# Designing a nanobody against phosphotransferase system enzyme II

Our target was phosphotransferase system enzyme II, possibly a single domain of it, with this sequence: MKWISTITQVGKKAVDNKDGMVILFGEGANKDLEDVSVIQKFSAETPVSDFVFKRGDTLTVDGQTYVANYVGPMVESNMKALGHATLFFNRPVPKAPLANAVYFDPDVSQPLPTFKVDDDIVYEHI

Our starting nanobody, numbered sequentially along the chain like the target, was: DVQLQESGGGLVQAGGSLRLSCAASGSVDDFALMGWWRQAPGKEREFVARINVLGSTILADSVKGRFTISIDSAENTLALQMNRLKPEDTAVYYCFALGVRLYWGQGTQVTVSS

Computed backbone of the complex, before any changes:
Amino acid sequence: MKWISTITQVGKKAVDNKDGMVILFGEGANKDLEDVSVIQKFSAETPVSDFVFKRGDTLTVDGQTYVANYVGPMVESNMKALGHATLFFNRPVPKAPLANAVYFDPDVSQPLPTFKVDDDIVYEHI
Amino acid sequence: DVQLQESGGGLVQAGGSLRLSCAASGSVDDFALMGWWRQAPGKEREFVARINVLGSTILADSVKGRFTISIDSAENTLALQMNRLKPEDTAVYYCFALGVRLYWGQGTQVTVSS
């Protein structure tokens, strides 16, 4: 099952690709965090109200597919309510992972994603 | 529920220094971001600095080279060291933390006299 969002805004301070951490919010996120976030809008054809995302599921962005190694217990509810999650690319799952974070499988041969306005993010639950 | 409490504000002459602290009731390691925003009279809130859970920092261009943001995990506090203060740095400074939601402190006044 797939959910597709479009990137509608990339905050000037949203992505520092040195550490692989990205914060997502849906449209209607408060103004205070827009500068540090990537803003997404889910397609009406794949409404976020049905969102499911588990370990082993995939995110596709910038032509790259990333496999979730850990999905925090608050990710589904925050995605449905706010379009919100914290993403960690190419980093191992820490001993105390964040409750609303997704940690994608560390694969150093796979580049960190680039986020551009009008690009799609595709979430897939298998 | 997370509570944030700022301290260290006050009156200082231009060119001086202040250190702000923000104490959190939850562990600082449970937040994706912590940081500082400020609001001058009659102006919108503006971003000052943030530090993420990985220790990476970003500062606003207007304070870069003058301000330093840090977390002390042992004291469970966020700090903002402000050097070479200017009258335009006069504002209420708010601590924020992003956990499962966004949390704000009550603010501390910084006044920089010319």

All the structures here were computer models of target and binder together, and all the binding outcomes were predictions drawn from them, not measurements.

Mutant 1. We began with R101D, in the nanobody's CDR3, and this mutant was predicted to bind better than the starting design. Neither the arginine nor the aspartate kept a steady contact with the target, so the visible changes lay elsewhere. The binder's framework residue W37 gained a hydrogen bond to the backbone of target D32 and settled against target L33 and V36. Meanwhile, binder L33 lost touch with target M21, and binder L98 with target F25 and L33. Reversing the charge may have shifted how the nanobody sat, although the contacts gave no direct explanation. We carried R101D forward as the best design so far.

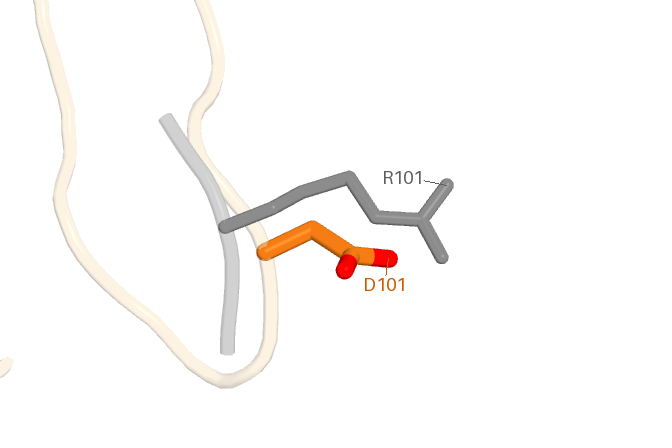
The R101D substitution, with the old side chain in gray and the new one in orange; target residues, blue in these close-ups, are too distant to appear here. Throughout, dashed lines are the polar contacts of just the one model drawn; a bond that most other predictions lack is treated as absent in the text.

Mutant 2. In CDR2, L54D was expected to reduce affinity sharply relative to the best design so far. The leucine had rested against target D19, F88 and R91. The aspartate replaced all of that with a salt bridge to R91, while elsewhere binder L33 met target M21 and binder R50 met target V36. A salt bridge can look attractive, but aspartate is short and costly to strip of water, and here it probably brought a negative charge too near target D19. We kept the leucine.

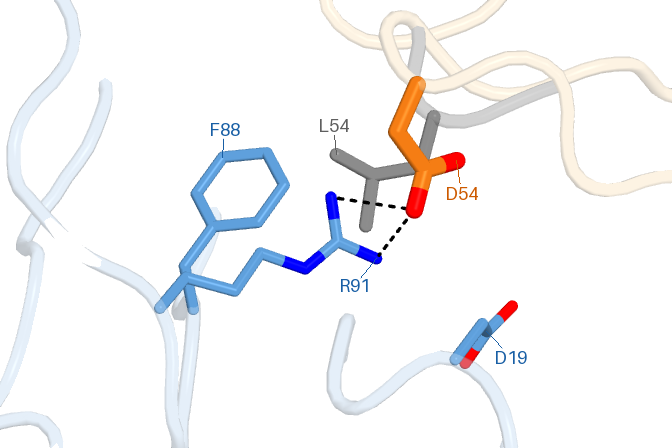
The L54D substitution with target D19, F88 and R91.

Mutant 3. With A32I, in CDR1, the nanobody was predicted to bind far worse. The alanine had touched target T86, and the isoleucine reached M21 as well. Binder V53 also picked up target L98, while binder W37 lost target V36. So the added contact did not pay. One possible reading was that a bulky, branched side chain crowded this spot on the target's strands and nudged the nanobody out of position. The alanine stayed.

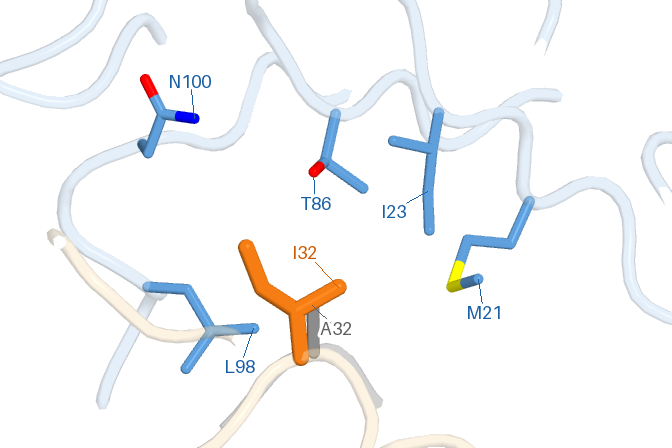
The A32I substitution with target M21, I23, T86, L98 and N100.

Mutant 4. Next door in CDR1, the binder substitution L33A was expected to reduce affinity greatly. The leucine had lain against I23, on one of the target's strands, whereas the alanine made no lasting contact at all. Shortening the side chain probably left a gap over a hydrophobic patch that had been usefully buried. We retained the leucine.

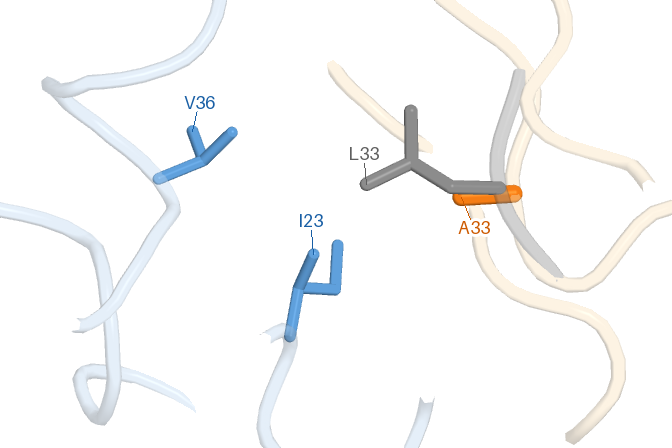
The binder's L33A substitution with target I23 and V36.

Mutant 5. Back in CDR3, the binder's L98D mutant was predicted to bind better than the best design so far. The leucine had made nonpolar contact with target I23 and H84. The aspartate gave up I23 and formed a hydrogen bond with H84, and binder L102 lost its contact with target N30. Histidine can donate a hydrogen bond to a carboxylate, so a well-placed polar partner seemed to suit this spot more than a hydrophobic one did. The design carrying both R101D and L98D became the best design so far, and our new point of comparison.

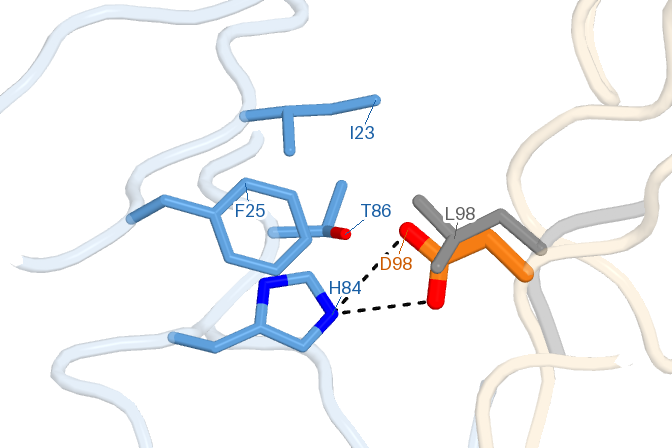
The binder's L98D substitution with target I23, F25, H84 and T86.

Mutant 6. The CDR2 substitution V53I left the expected affinity about the same. The valine had leaned on the ring of target F88, and the isoleucine preserved that contact while extending to target L98. Both are branched hydrophobic residues, and apparently the valine already did most of what was useful here. The substitution was not carried forward.

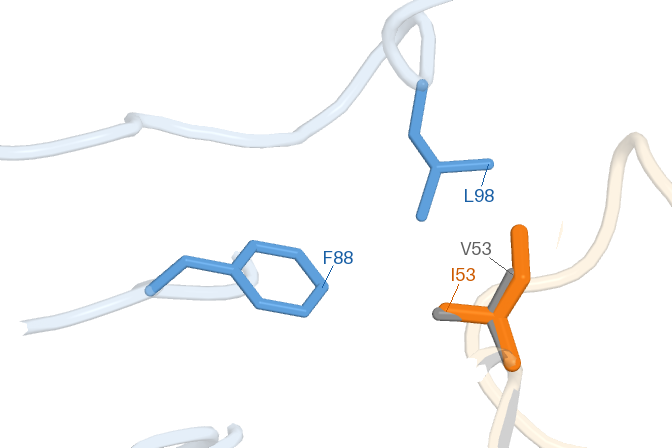
The V53I substitution with target F88 and L98.

Mutant 7. When G99N was introduced into CDR3, the design was predicted to bind worse. Glycine and asparagine alike only grazed target N100, and the one addition elsewhere was between binder L102 and target L33. Those contacts did not explain the decline. Glycine allows backbone shapes that are harder for other residues to adopt, so the loop may have depended on that freedom. We kept the glycine.

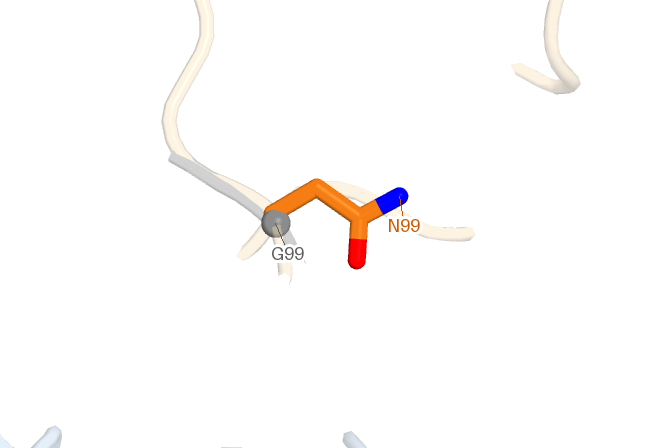
The G99N substitution, with no target residue near enough to be drawn.

Mutant 8. Further along CDR3, L102F was expected to reduce affinity. The leucine had sat against target F25, and the phenylalanine touched F25, L82 and H84. At the same time, the salt bridge between the binder's framework residue E44 and target K31 disappeared. The larger, more rigid ring may have made room for itself at the expense of the fit elsewhere. Touching more of the target had not been enough, and the leucine remained.

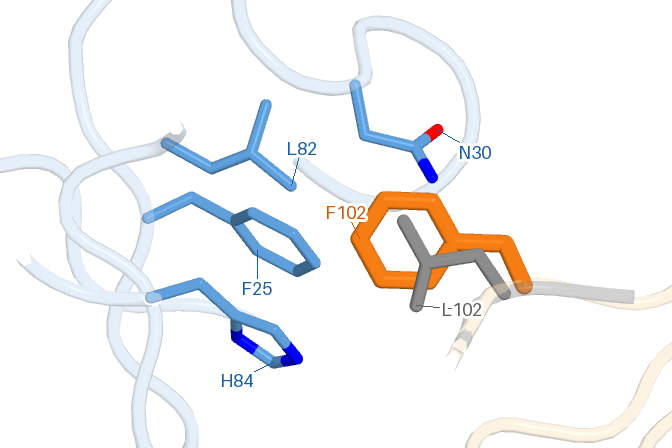
The L102F substitution with target F25, N30, L82 and H84.

Mutant 9. The L54R mutant, in CDR2, was predicted to bind about as well as the best design so far. The arginine lost the leucine's contact with target F88 but still lay along D19 and R91. It formed a salt bridge with D19, while also placing its positive charge close to that of R91. Nearby, binder R50 gained a salt bridge and binder N52 a hydrogen bond, both with target D16, and binder S56 lost its hydrogen bond to D19. Binder L102 also met target L33. These gains and losses seemed to cancel. Taken with L54D, this suggested that position 54 needed some length and tolerated a positive charge much more readily than a negative one. We stayed with leucine.

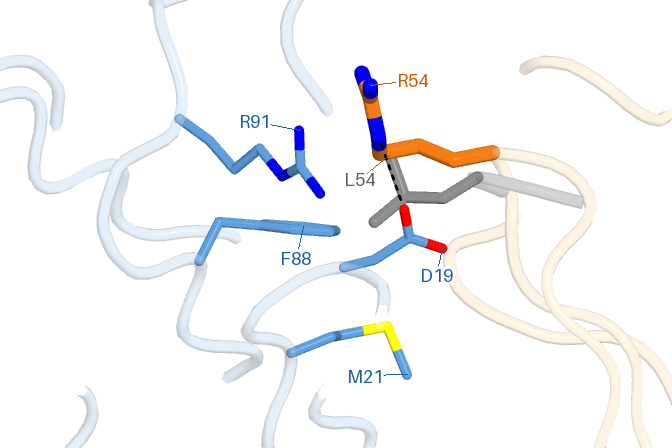
The L54R substitution with target D19, M21, F88 and R91.

Mutant 10. For I58E, also in CDR2, the expected affinity was essentially unchanged. The isoleucine had rested along target K13, and the glutamate kept that contact and added a salt bridge to it. Binder L59 gained a backbone hydrogen bond to K13 too, binder L33 reached target V36, and binder F47 reached target D35. However, the new carboxylate also sat close to target D16, and that repulsion may have offset the attraction to the lysine. The isoleucine was kept.

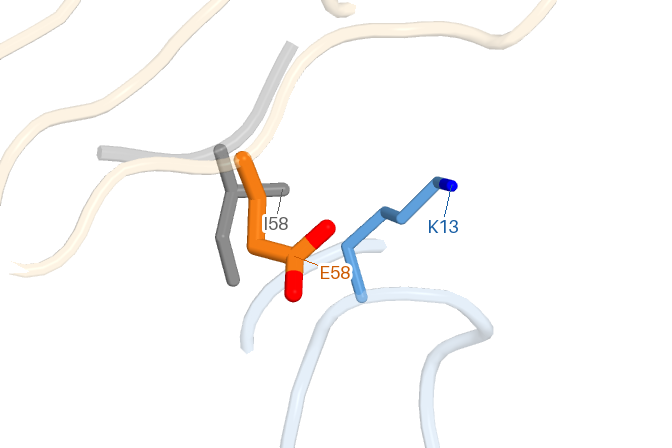
The I58E substitution with target K13.

Mutant 11. We then came to D98I in CDR3, which was predicted to bind worse. The aspartate's hydrogen bond to target H84 gave way to hydrophobic contacts with target I23, F25 and L33. Elsewhere, binder A32 reached target I23, binder R50 hydrogen-bonded to the backbone of target K13, and the backbone of binder G99 bonded to H84. Against that, binder W37 lost both its hydrogen bond to the backbone of target D32 and its contact with target L33, and the salt bridge from binder E44 to target K31 broke. The isoleucine thus found hydrophobic partners, but seemingly at a cost to the framework's hold on the target helix. The aspartate stayed.

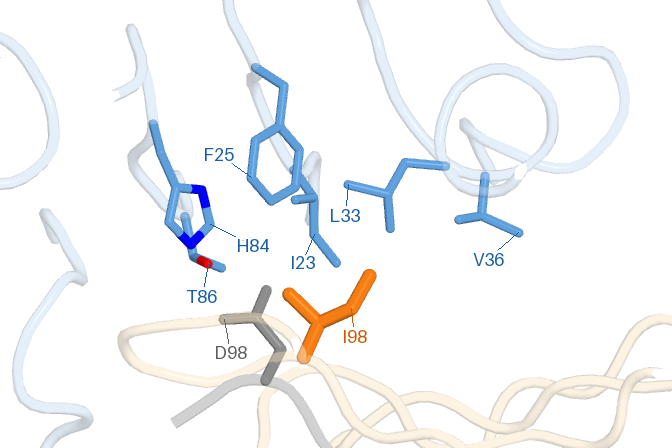
The D98I substitution with target I23, F25, L33, V36, H84 and T86.

Mutant 12. Placing an arginine in CDR3 through G99R was expected to reduce affinity. The glycine had just brushed target N100, and the arginine found no stable partner. Binder L102 gained target L33, while binder A32 lost target T86. Since asparagine and arginine had both fared worse without adding a useful interaction of their own, the likeliest inference was that the loop preferred glycine's small size or flexibility. We left it in place.

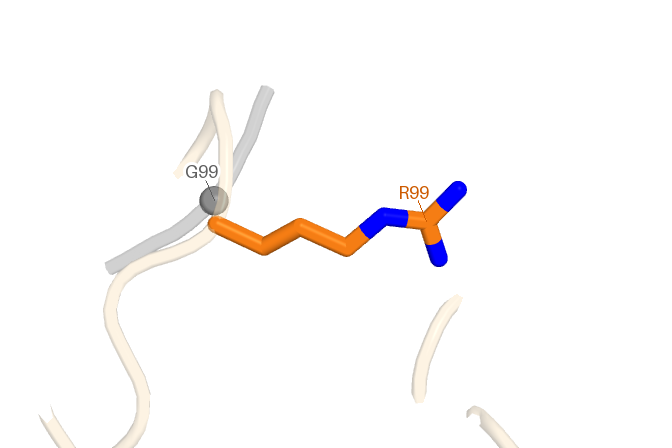
The G99R substitution, with no target residue within drawing range.

Mutant 13. With L59Q, in CDR2, the nanobody was predicted to bind neither better nor worse. Both leucine and glutamine made only glancing contact with target K13, and nothing else at the interface changed. This side chain appeared to lie at the margin, where swapping a hydrophobic group for a polar one mattered little. We did not adopt it.

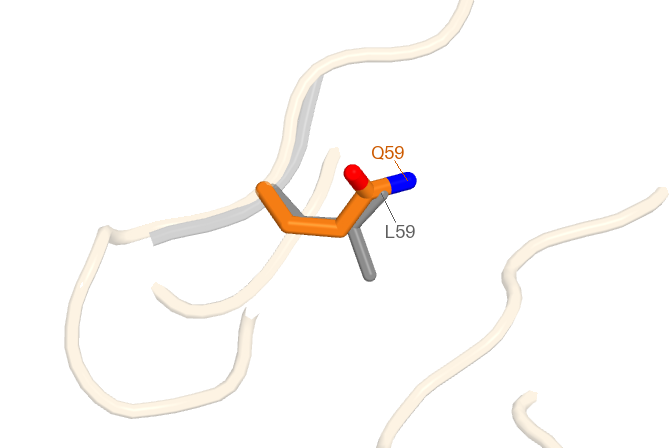
The L59Q substitution, shown without target residues because none is close enough.

Mutant 14. The CDR3 substitution D98A was expected to reduce affinity. The hydrogen bond to target H84 was gone, and the alanine made no steady contact in its place, although binder L102 gained target N30 and L33. This helped us interpret position 98. Had the aspartate helped merely by removing the leucine's bulk, alanine should have served too. Instead, leucine, isoleucine and alanine all fell short, which pointed to the carboxylate and its bond with H84. We held on to the aspartate.

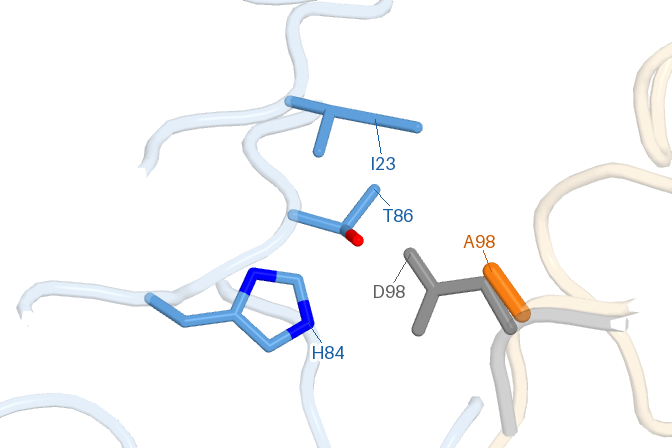
The D98A substitution with target I23, H84 and T86.

Mutant 15. The L102K mutant, in CDR3, was predicted to bind much worse. The leucine had contacted target F25, and the lysine touched both F25 and target L33. Its hydrocarbon stem could lie against those residues, but its charged tip gained no salt bridge or hydrogen bond. An unpaired charge in such nonpolar surroundings was probably expensive. With phenylalanine also disfavored, a medium-sized aliphatic residue looked the most suitable, and we kept the leucine.

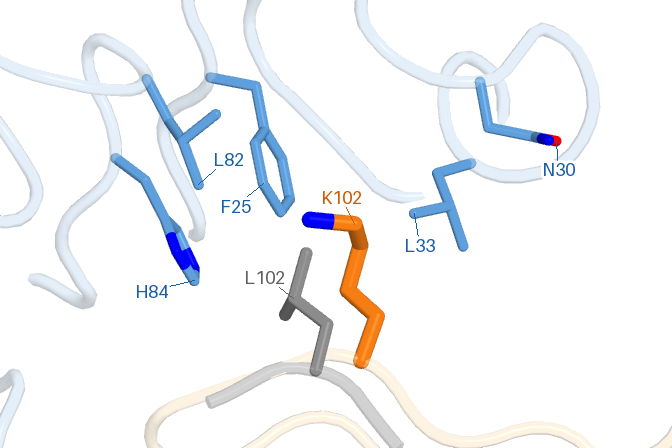
The L102K substitution with target F25, N30, L33, L82 and H84.

Mutant 16. In CDR2, N52A made no real difference to the expected affinity. The asparagine had hydrogen-bonded to target D19 and touched M21, and the alanine retained only the M21 contact. However, binder R50 now lay against target D16 and formed a salt bridge with it, and the backbone of binder S56 bonded to D19. Those neighbors may have made up for the missing hydrogen bond. The asparagine remained.

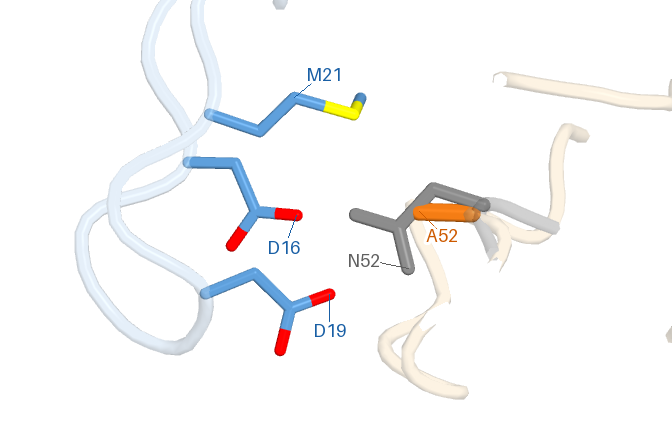
The N52A substitution with target D16, D19 and M21.

Mutant 17. The S56N mutant, also in CDR2, was predicted to bind about the same as the best design so far. The serine had hydrogen-bonded to target D19, and the asparagine did likewise while also nestling against that residue. Either small polar side chain seemed able to satisfy the aspartate, and the extra contact brought no clear benefit. We kept the serine.

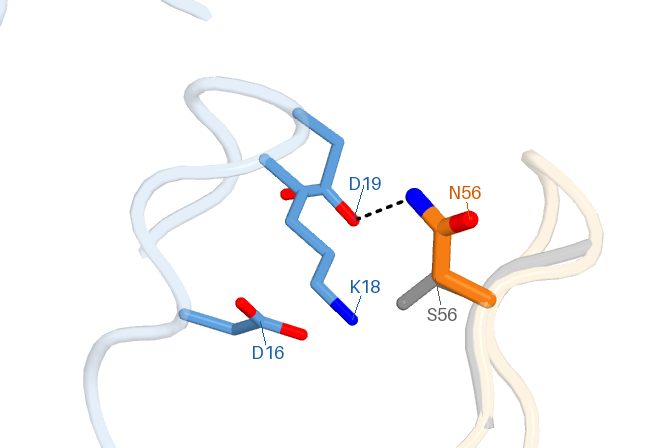
The S56N substitution with target D16, K18 and D19.

The best design overall was therefore mutant 5, carrying R101D and L98D. It was predicted to bind far better than the starting nanobody, and its interface was modeled with confidence. Its sequence was: DVQLQESGGGLVQAGGSLRLSCAASGSVDDFALMGWWRQAPGKEREFVARINVLGSTILADSVKGRFTISIDSAENTLALQMNRLKPEDTAVYYCFADGVDLYWGQGTQVTVSS

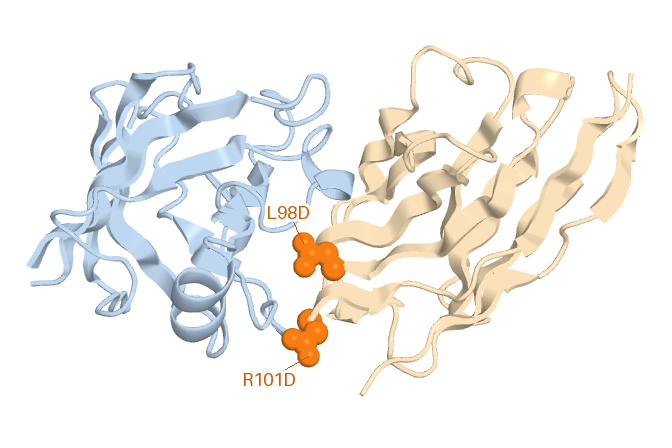
The final complex, with the target in pale blue, the binder in pale orange, and the side chains changed by R101D and L98D as orange spheres.

So what did this target want from a binder? The predictions favored hydrophobic side chains of moderate size over its strands, with binder L33 on target I23, binder L102 on target F25, and binder V53 and L54 on target F88, though arginine was an acceptable alternative at 54. They favored a small alanine at binder position 32, beside target T86, and a glycine at 99. They also favored aspartate at 98, bonded to target H84, and aspartate over arginine at 101, where the benefit seemed indirect.

Around that core, the model relied on positions that we never varied. Binder W37, E44, R45, F96 and W104 held the target helix from K31 to L33 through nonpolar contacts, salt bridges and a hydrogen bond. Binder F47 and D61 engaged target K13, and binder V100 engaged target M74 and N78. Binder positions 52, 53, 56, 58 and 59 tolerated the substitutions we tried, but offered no predicted gain.

The changes to avoid, according to the predictions, were above all extra bulk at binder position 32, truncation at 33, aspartate at 54 and lysine at 102. Smaller penalties came with an aromatic ring at 102, a nonpolar residue at 98, or the loss of glycine at 99. An added contact or salt bridge was no guarantee of better predicted binding, and what seemed to matter was whether the side chain's size and charge suited all of its neighbors.